The surface this binder covers on bacterial large ribosomal subunit protein uL18 consists of two helical stretches and their neighboring loops. One helix offers a hydrophobic patch flanked by charged side chains, and the other presents a pair of glutamates and an asparagine. The binder is an antibody Fv, numbered sequentially along each chain. All structures and binding changes here are computed predictions, not measurements.

Target sequence: MSKNKTKLSKKIQRLSSSRFRLSVKKSNQHIYAQVIDDKNNVTLVSSSSLKSDLKKGIEQAKLVGVDLAKKAKAKKIDSVYLDRGKLRYIGRLKVLCESARENGLII

Starting design: VH: EVQLQQSGAELVKPGASVKLSCKASGYNFLVYDIHWVKQRPGRGLEWIGRIFPYYDDTKYNEKFKSKATLTVDKPSSTAYMQLSSLTSEDSAVYYCARYLEVPVRSFAYWGQGTTLTVSS VL: QAVVTQESALTTSPGETVTLTCRSSTGAVTTGNYANWVQEKPDHLFTGLIGGTSNRLPGVPARFSGSLIGNKAALTITGAQTEDEAIYFCALFYNVTWVFGGGTKLTVL

Computed backbone of the complex, before any changes:
């Protein structure tokens, strides 16, 4: 198999999970995170670096991680599962997740 | 050069409040935690709490929740710790420290300490 | 509340290897405790050495290394020098809080 999971396998996993899904996307300039309820097809929490004045990607990832954990707590979401897609668990993704964990979000 | 410059020694009476300061320079103050630590002779170090300046987000050691209040002034890059209802048990040296999350997750830089003496 | 325990004192000689340990009352120390080592010299001069278990801070001499040994965090000084005489504190992360140890006085004779 050329990929870790097929498109259909990912959809089945999302719909069968008991935890909400943390989805992270990156561009060259910014990082975005969402907590998604796949059963109801809604985003419960979102955060991004778009409106920050920060230019360094690691600082942006830290900021988003802290904000995500705060917003999740406000919605009484204690635990999520990470959907990293094709991303490796390094760099900006790792910083975002570690910042969220340090602020109480179970990932 | 990263520096944390703390306010000078304080001599105060029981029951009063005091506000200690920690002025940061040499880095982006907004995106790094500032931690506060208490040191008494023979008692090691006690973690009081920390603040993330960008969001004014605080976490406290439960022991200190009713004692300490952490704030920042973003324009001056200064962190503050207010200690209330002072008793002799609050006499100590208090440090601020910058926490460096990446790459090393460490208390990388420390202030010089502020000596607080609570005496009748 | 968790308790972090360190040796109260250790003595070594210049050129020797010495290992300081940091034990958690809650169980084995893991990488999730982000073990930190901080050096205190006279007068109240604090310097961070190690964070995240094994990561040396910039400017810290290579003779300082951090690791997990058995169920404890450890700071090893390989080839101790007289200027390494100091008090060494460890700190462990528990969820969103930190706990410091009592400190180890290292004497280099």
């Amino acid at each position: 198999m050329s990929k870790n999971k097929t498109k259909l396998s990912k959809k089945i996993q999302r719909l069968s999970s008991s935890r909400f899904r943390l989805s992270v996307k990156k561009s060259n300039q910014h990082i975005y995170a969402q907590v998604i309820d796949d059963k109801n097809n809604v985003t419960l929490v979102s955060s991004s670096s778009l409106k920050s004045d920060l230019k360094k990607g690691i600082e942006q990832a830290k900021l988003v991680g802290v904000d995500l954990a705060k917003k999740a707590k406000a919605k009484k979401i204690d635990s999520v599962y990470l959907d990293r897609g094709k991303l490796r668990y390094i760099g900006r993704l790792k910083v975002l997740c570690e910042s969220a964990r340090e602020n109480g979000l179970i990932i | 050069e990263v520096q944390l410059q703390q306010s000078g020694a304080e001599l105060v009476k029981p029951g009063a409040s005091v506000k200690l300061s920690c002025k940061a320079s040499g880095y982006n103050f907004l995106v790094y935690d500032i931690h506060w630590v208490k040191q008494r002779p023979g008692r090691g170090l006690e973690w009081i709490g920390r603040i993330f300046p960008y969001y004014d987000d605080t976490k406290y050691n439960e022991k200190f929740k009713s004692k300490a209040t952490l704030t920042v002034d973003k324009p001056s890059s200064t962190a503050y710790m207010q200690l209330s209802s002072l008793t002799s048990e609050d006499s100590a040296v208090y440090y601020c420290a910058r926490y460096l999350e990446v790459p090393v997750r460490s208390f990388a830089y420390w202030g010089q300490g502020t000596t607080l003496t609570v005496s009748s | 509340q968790a308790v972090v325990t360190q040796e109260s004192a250790l003595t070594t000689s210049p050129g020797e290897t010495v290992t300081l340990t940091c034990r958690s009352s809650t169980g084995a120390v893991t990488t999730g405790n982000y073990a930190n080592w901080v050096q205190e010299k006279p007068d109240h001069l604090f310097t961070g050495l190690i964070g995240g278990t094994s990561n040396r801070l910039p400017g810290v001499p290579a003779r300082f290394s951090g690791s997990l040994i058995g169920n404890k965090a450890a700071l090893t000084i390989t080839g101790a020098q007289t200027e390494d005489e100091a008090i060494y504190f460890c700190a462990l992360f528990y969820n969103v809080t930190w706990v410091f140890g009592g400190g180890t006085k290292l004497t280099v004779l």

At the start, heavy F52, Y54 and Y55 in CDR-H2 cover the patch around target L63 and V66, while heavy N28 and V31 in CDR-H1 meet target E59. In CDR-H3, heavy E101 pairs with target K62, and heavy R105 with target E98 and E102. Heavy Y99, light Y34 and light F93 also gather around target E102. Each mutant is built on, and compared with, the best design so far, called the current lead.

With heavy N28->H and light Y34->K, the interface is predicted to bind about as before. Heavy H28 rests against target E59 but lacks the asparagine's hydrogen bond. Light K34, in CDR-L1, keeps the contact with target E102 and adds a salt bridge. Elsewhere, heavy Y32 and D33 gain polar contacts while heavy V102 leaves target V95. Gains and losses may cancel, and the starting design remains the current lead.

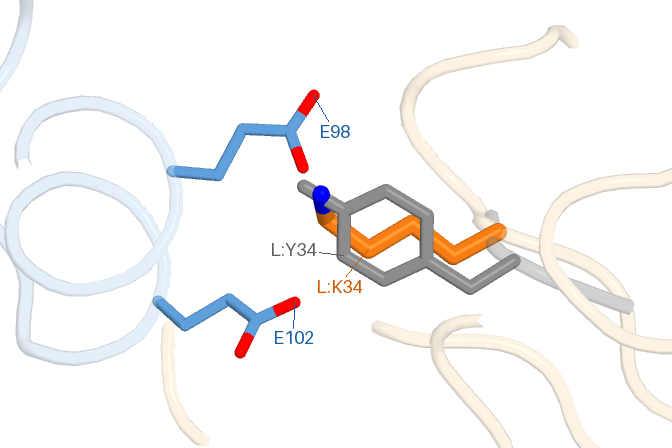
Light Y34->K beside target E98 and E102, with the old side chain gray, the new one orange and target residues blue. Dashes in these pictures mark polar contacts in a single prediction; some don't hold up in repeat predictions, and the text doesn't count them.

For heavy V31->T with light V96->F, the computed call is far worse. In the current lead, heavy V31 lies against target L54 and E59, and light V96, in CDR-L3, against target N103. Threonine adds polarity beside a leucine, and phenylalanine needs much more room than valine. Either could hurt, but the mutant has no reliable placement on the target to show which. Both are dropped.

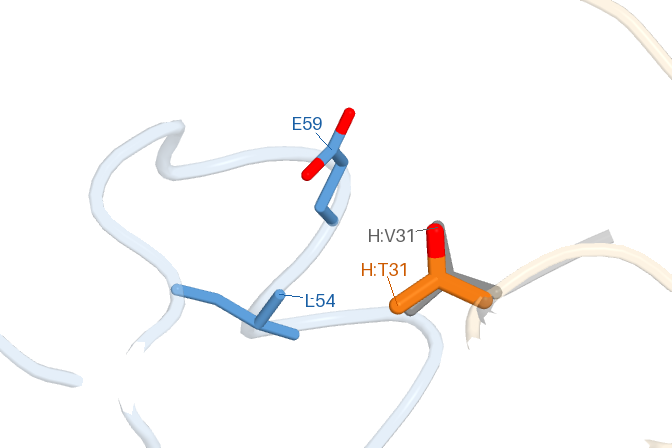
Heavy V31->T, laid onto the earlier design's pose, near target L54 and E59.

Judged against the current lead, heavy V31->I with light Y34->W brings essentially no change in predicted binding. Heavy I31 still meets target E59 but loses target L54, while the larger light W34 spans target R101 as well as E102. Both replacements preserve the side chain's character, which may be why they are tolerated. Neither is kept.

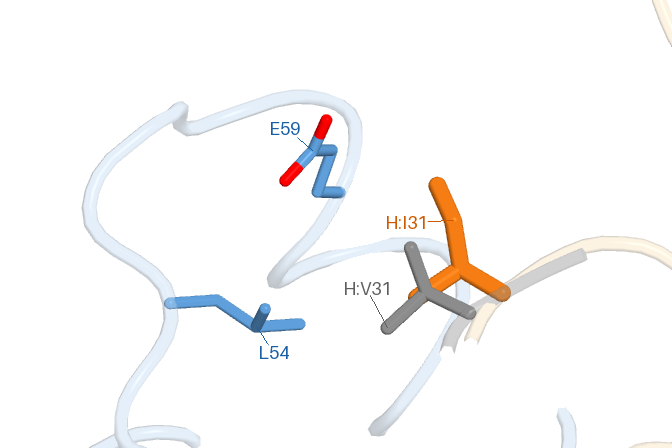
Heavy V31->I beside target L54 and E59.

What heavy V31->D and heavy D57->Q do to modelled binding is reduce it sharply. The mutant cannot be placed with confidence, so its contacts are unknown. Aspartate would put a negative charge where valine meets target L54 and E59, plausibly suiting neither. Glutamine removes a negative charge from CDR-H2 beside target K70. Their effects cannot be separated, and the current lead stands.

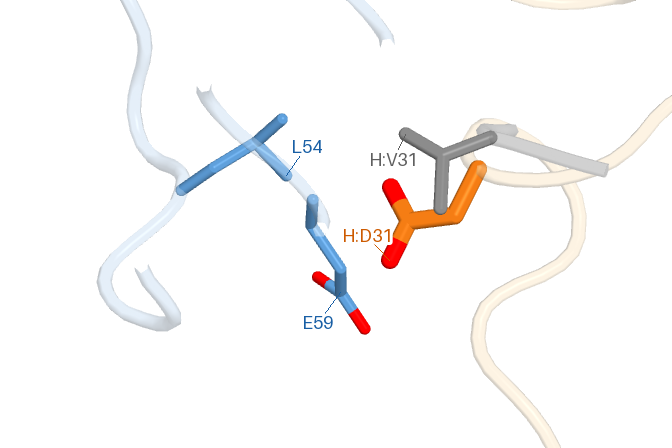
Heavy V31->D, laid onto the earlier design's pose, near target L54 and E59.

The expectation for heavy Y55->F with light N95->G is stronger binding. Heavy F55 covers target L63, V66, D67 and K70 just as tyrosine does, so the hydroxyl appears dispensable. Light G95, in CDR-L3, only grazes target R101 and E102, like the asparagine, and now also brushes target G104. Such similar contacts do not explain the gain. Both replacements enter the current lead.

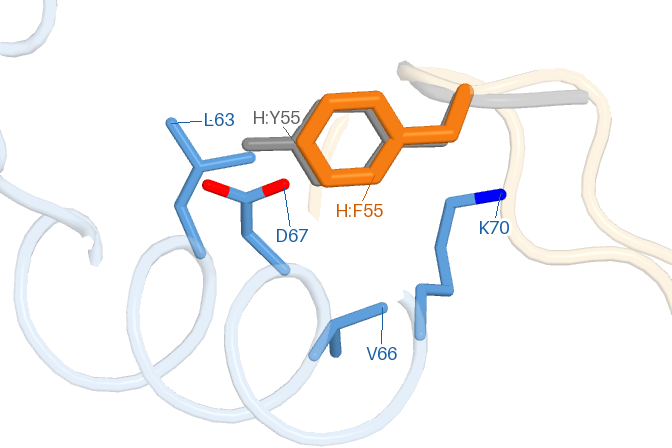
Heavy Y55->F against target L63, V66, D67 and K70.

In the model, heavy N28->Y with heavy F52->M renders the binder far less sticky toward the target. Heavy N28 hydrogen-bonds to target E59 in the current lead, and heavy F52 lies across target K62, L63 and V66. No dependable arrangement emerges for the mutant. Flexible methionine may substitute poorly for a flat ring, or tyrosine may crowd CDR-H1. Neither is carried forward.

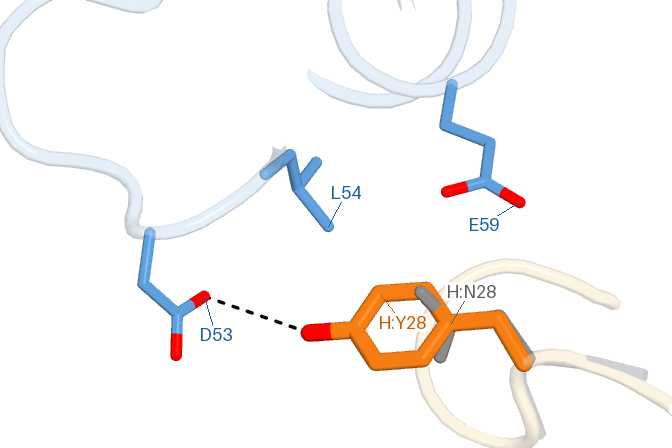
Heavy N28->Y near target D53, L54 and E59.

With heavy F52->Y and heavy R105->K, the interface is predicted to bind much the same. Heavy Y52 retains the ring's contacts with target K62, L63 and V66, and heavy K105 retains the salt bridges to target E98 and E102. Among other shifts, heavy Y32 takes over from heavy N28 at target E59. An aromatic ring and a positive charge seem to be what matter at the replaced positions. The current lead is unchanged.

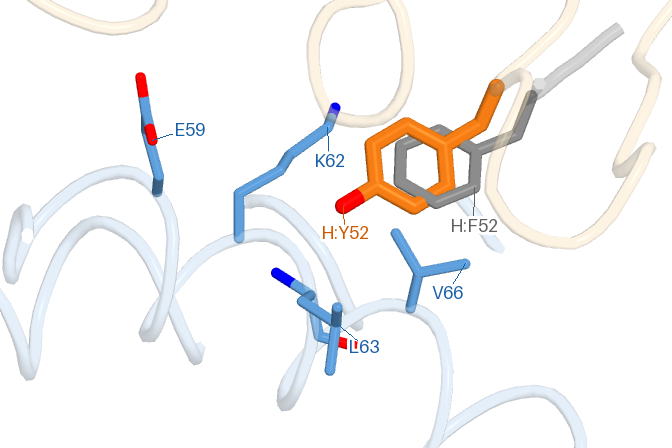
Heavy F52->Y beside target E59, K62, L63 and V66.

For heavy L100->H, heavy V102->L and light T97->V together, the computed call is better. In CDR-H3, heavy V102 touches target V95 and E98 in the current lead, whereas leucine keeps only target V95. Heavy position 100 and light position 97 make no lasting target contact before or after. The contacts leave the gain unexplained, though altered loop shape is one possibility. All three are kept.

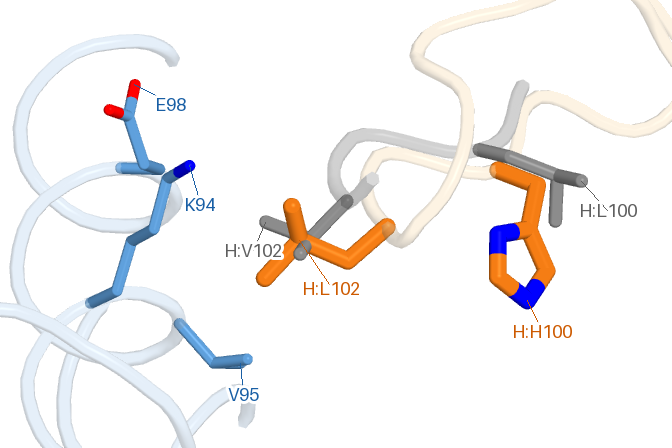
Heavy V102->L and L100->H, with target K94, V95 and E98.

Judged against the current lead, heavy F55->K, L102->M and R105->H greatly diminish predicted binding. The mutant finds no convincing position, so only the old contacts offer clues. Lysine puts a charge where a ring covers target L63 and V66, close to target K70. Histidine, shorter than arginine and mostly neutral, is unlikely to preserve the salt bridges to target E98 and E102. Methionine beside target V95 looks milder, but is not tested alone. All are discarded.

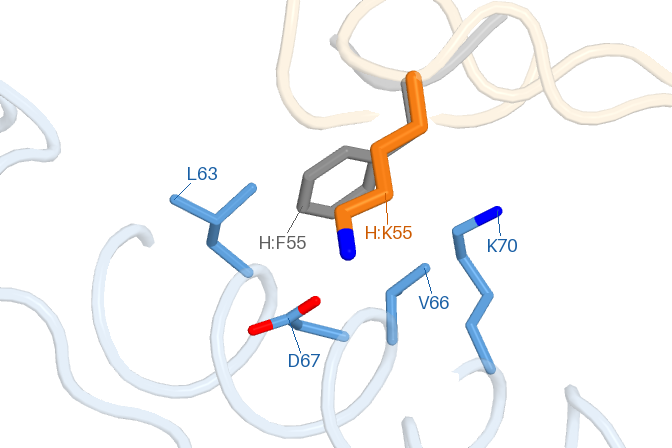
Heavy F55->K, laid onto the earlier design's pose, with target L63, V66, D67 and K70.

What heavy P53->N and heavy Y99->G do to modelled binding is cut it severely. Heavy Y99 presses against target E102 and hydrogen-bonds to it, and glycine does neither. Heavy position 53 has no stable target contact in either form, though proline may brace CDR-H2. The binder shifts, and heavy F52, D57 and R105 lose packing against target L63, K70 and E98, respectively. The current lead stays.

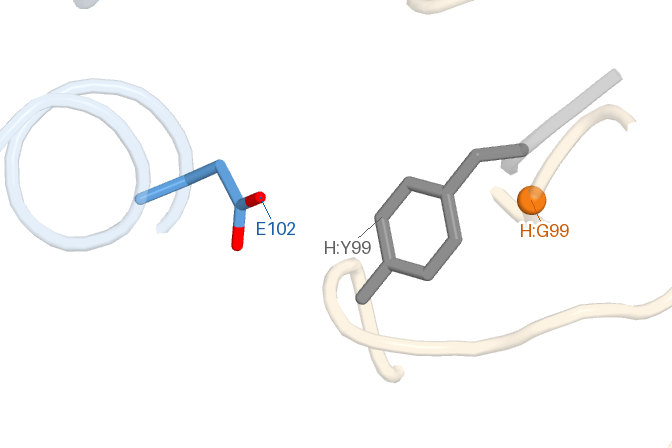
Heavy Y99->G beside target E102.

Heavy D33->S with heavy I34->M is expected to strengthen binding. Neither CDR-H1 position holds a steady contact with the target, before or after. Elsewhere, heavy L102 gains packing against target E98 and heavy E101 against target E102, while heavy D57 loses a salt bridge to target K70 and heavy N28 its packing against target E59. The benefit is probably indirect, and both replacements join the current lead.

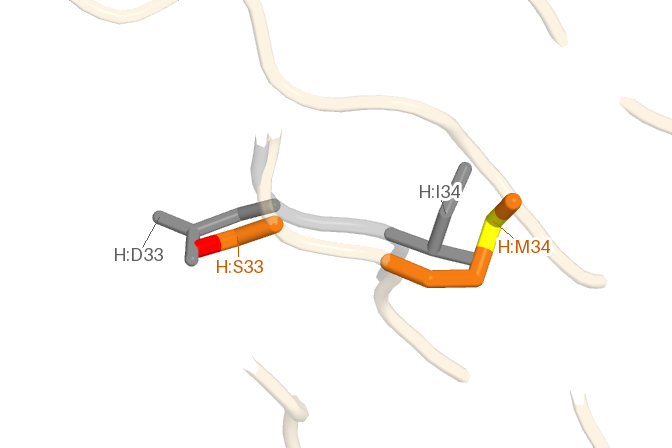
Heavy D33->S and I34->M, with no target residue close enough to be drawn.

In the model, heavy Y99->I with light V96->G makes the binder less sticky. Isoleucine cannot supply tyrosine's hydrogen bond and scarcely reaches target E102. Light G96 gives up valine's contact with target N103 and merely skims target E102 and G104. Light Y34 also comes away from target E102. A looser hold on this helix end is a likely cause, and the pair is dropped.

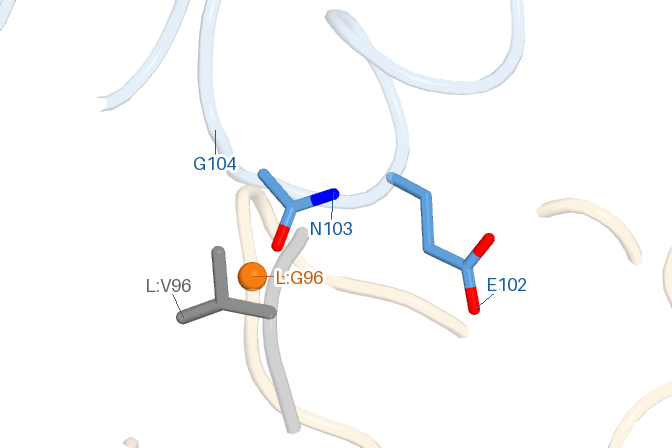
Light V96->G near target E102, N103 and G104.

With heavy R50->M and heavy Y99->K, the interface is predicted to bind about equally well. In CDR-H2, heavy M50 loses arginine's hydrogen bond to target N103 and makes only glancing contact. Heavy K99 exchanges a hydrogen bond to target E102 for a salt bridge. Unlike glycine or isoleucine, lysine still gives that glutamate a polar partner, which may explain the tolerance. The current lead is retained.

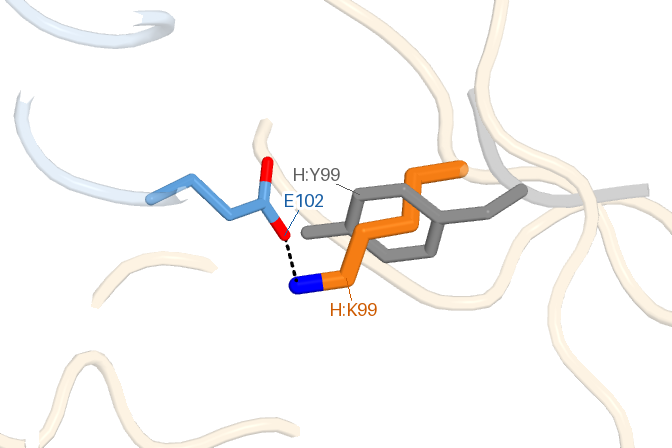
Heavy Y99->K beside target E102.

For heavy D57->Y with light G95->Q, the computed call is better. Heavy Y57 keeps the contact with target K70 and extends to target N103, so it touches both helices. A ring can lie well along lysine's hydrocarbon stem. Light Q95 remains peripheral, brushing target G104 and I106 in addition to R101 and E102. Wider coverage may help, though neither replacement can take sole credit. Both are carried forward.

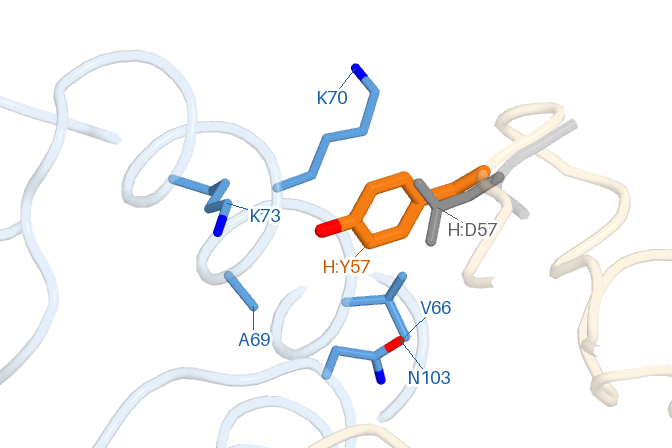
Heavy D57->Y among target V66, A69, K70, K73 and N103.

Judged against the current lead, heavy Y32->R with heavy F52->L diminishes predicted binding. Heavy Y32 hardly meets target E59 and K62; arginine forms a salt bridge with the first but brings its positive charge near the second. Heavy L52 keeps target V66 while losing target K62 and L63, and heavy N28 and V31 lose contacts with target E59. Repulsion and reduced coverage plausibly outweigh the new bridge, and neither replacement is kept.

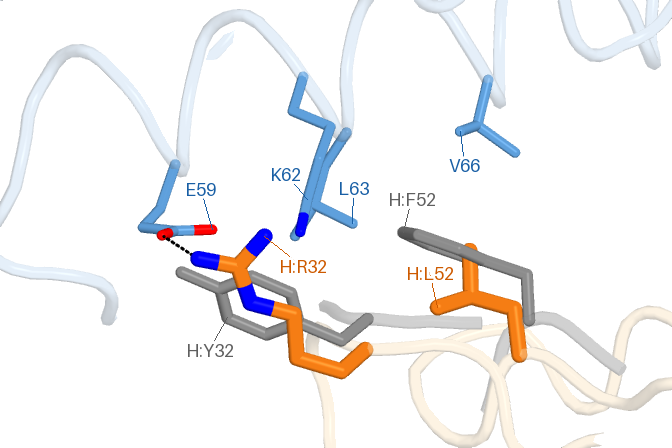
Heavy F52->L and Y32->R, with target E59, K62, L63 and V66.

The best design overall carries heavy D33->S, I34->M, Y55->F, D57->Y, L100->H and V102->L, plus light N95->Q (by way of glycine) and T97->V. It is predicted to bind far better than the starting design, and its interface is modelled with confidence.

Final design: VH: EVQLQQSGAELVKPGASVKLSCKASGYNFLVYSMHWVKQRPGRGLEWIGRIFPYFDYTKYNEKFKSKATLTVDKPSSTAYMQLSSLTSEDSAVYYCARYHELPVRSFAYWGQGTTLTVSS VL: QAVVTQESALTTSPGETVTLTCRSSTGAVTTGNYANWVQEKPDHLFTGLIGGTSNRLPGVPARFSGSLIGNKAALTITGAQTEDEAIYFCALFYQVVWVFGGGTKLTVL

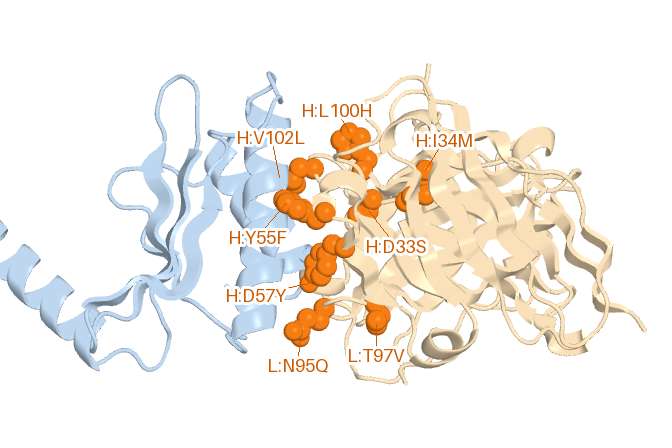
The whole final complex, with the target pale blue, the binder pale orange and side chains that differ from the start as orange spheres.

Against this target, the predictions favor aromatic cover over target L63 and V66, with phenylalanine or tyrosine at heavy 52 and phenylalanine at heavy 55. The best design extends that cover to target K70 and N103 with tyrosine at heavy 57. Around target E98 and E102, they favor arginine or lysine at heavy 105 and a long hydrogen-bond donor, tyrosine or lysine, at heavy 99. At the edges, they favor valine or isoleucine at heavy 31 and valine at light 96. Light 34 appears more forgiving, and loop positions that never firmly touch the target are worth exploring.

Because every mutant combines replacements, these preferences are inferences. On that footing, the predictions argue against polar side chains at heavy 31, losing the rings at heavy 52 and 55, glycine or a bulky ring at light 96, extra positive charge beside target K62, and leaving target E98 and E102 without their polar partners.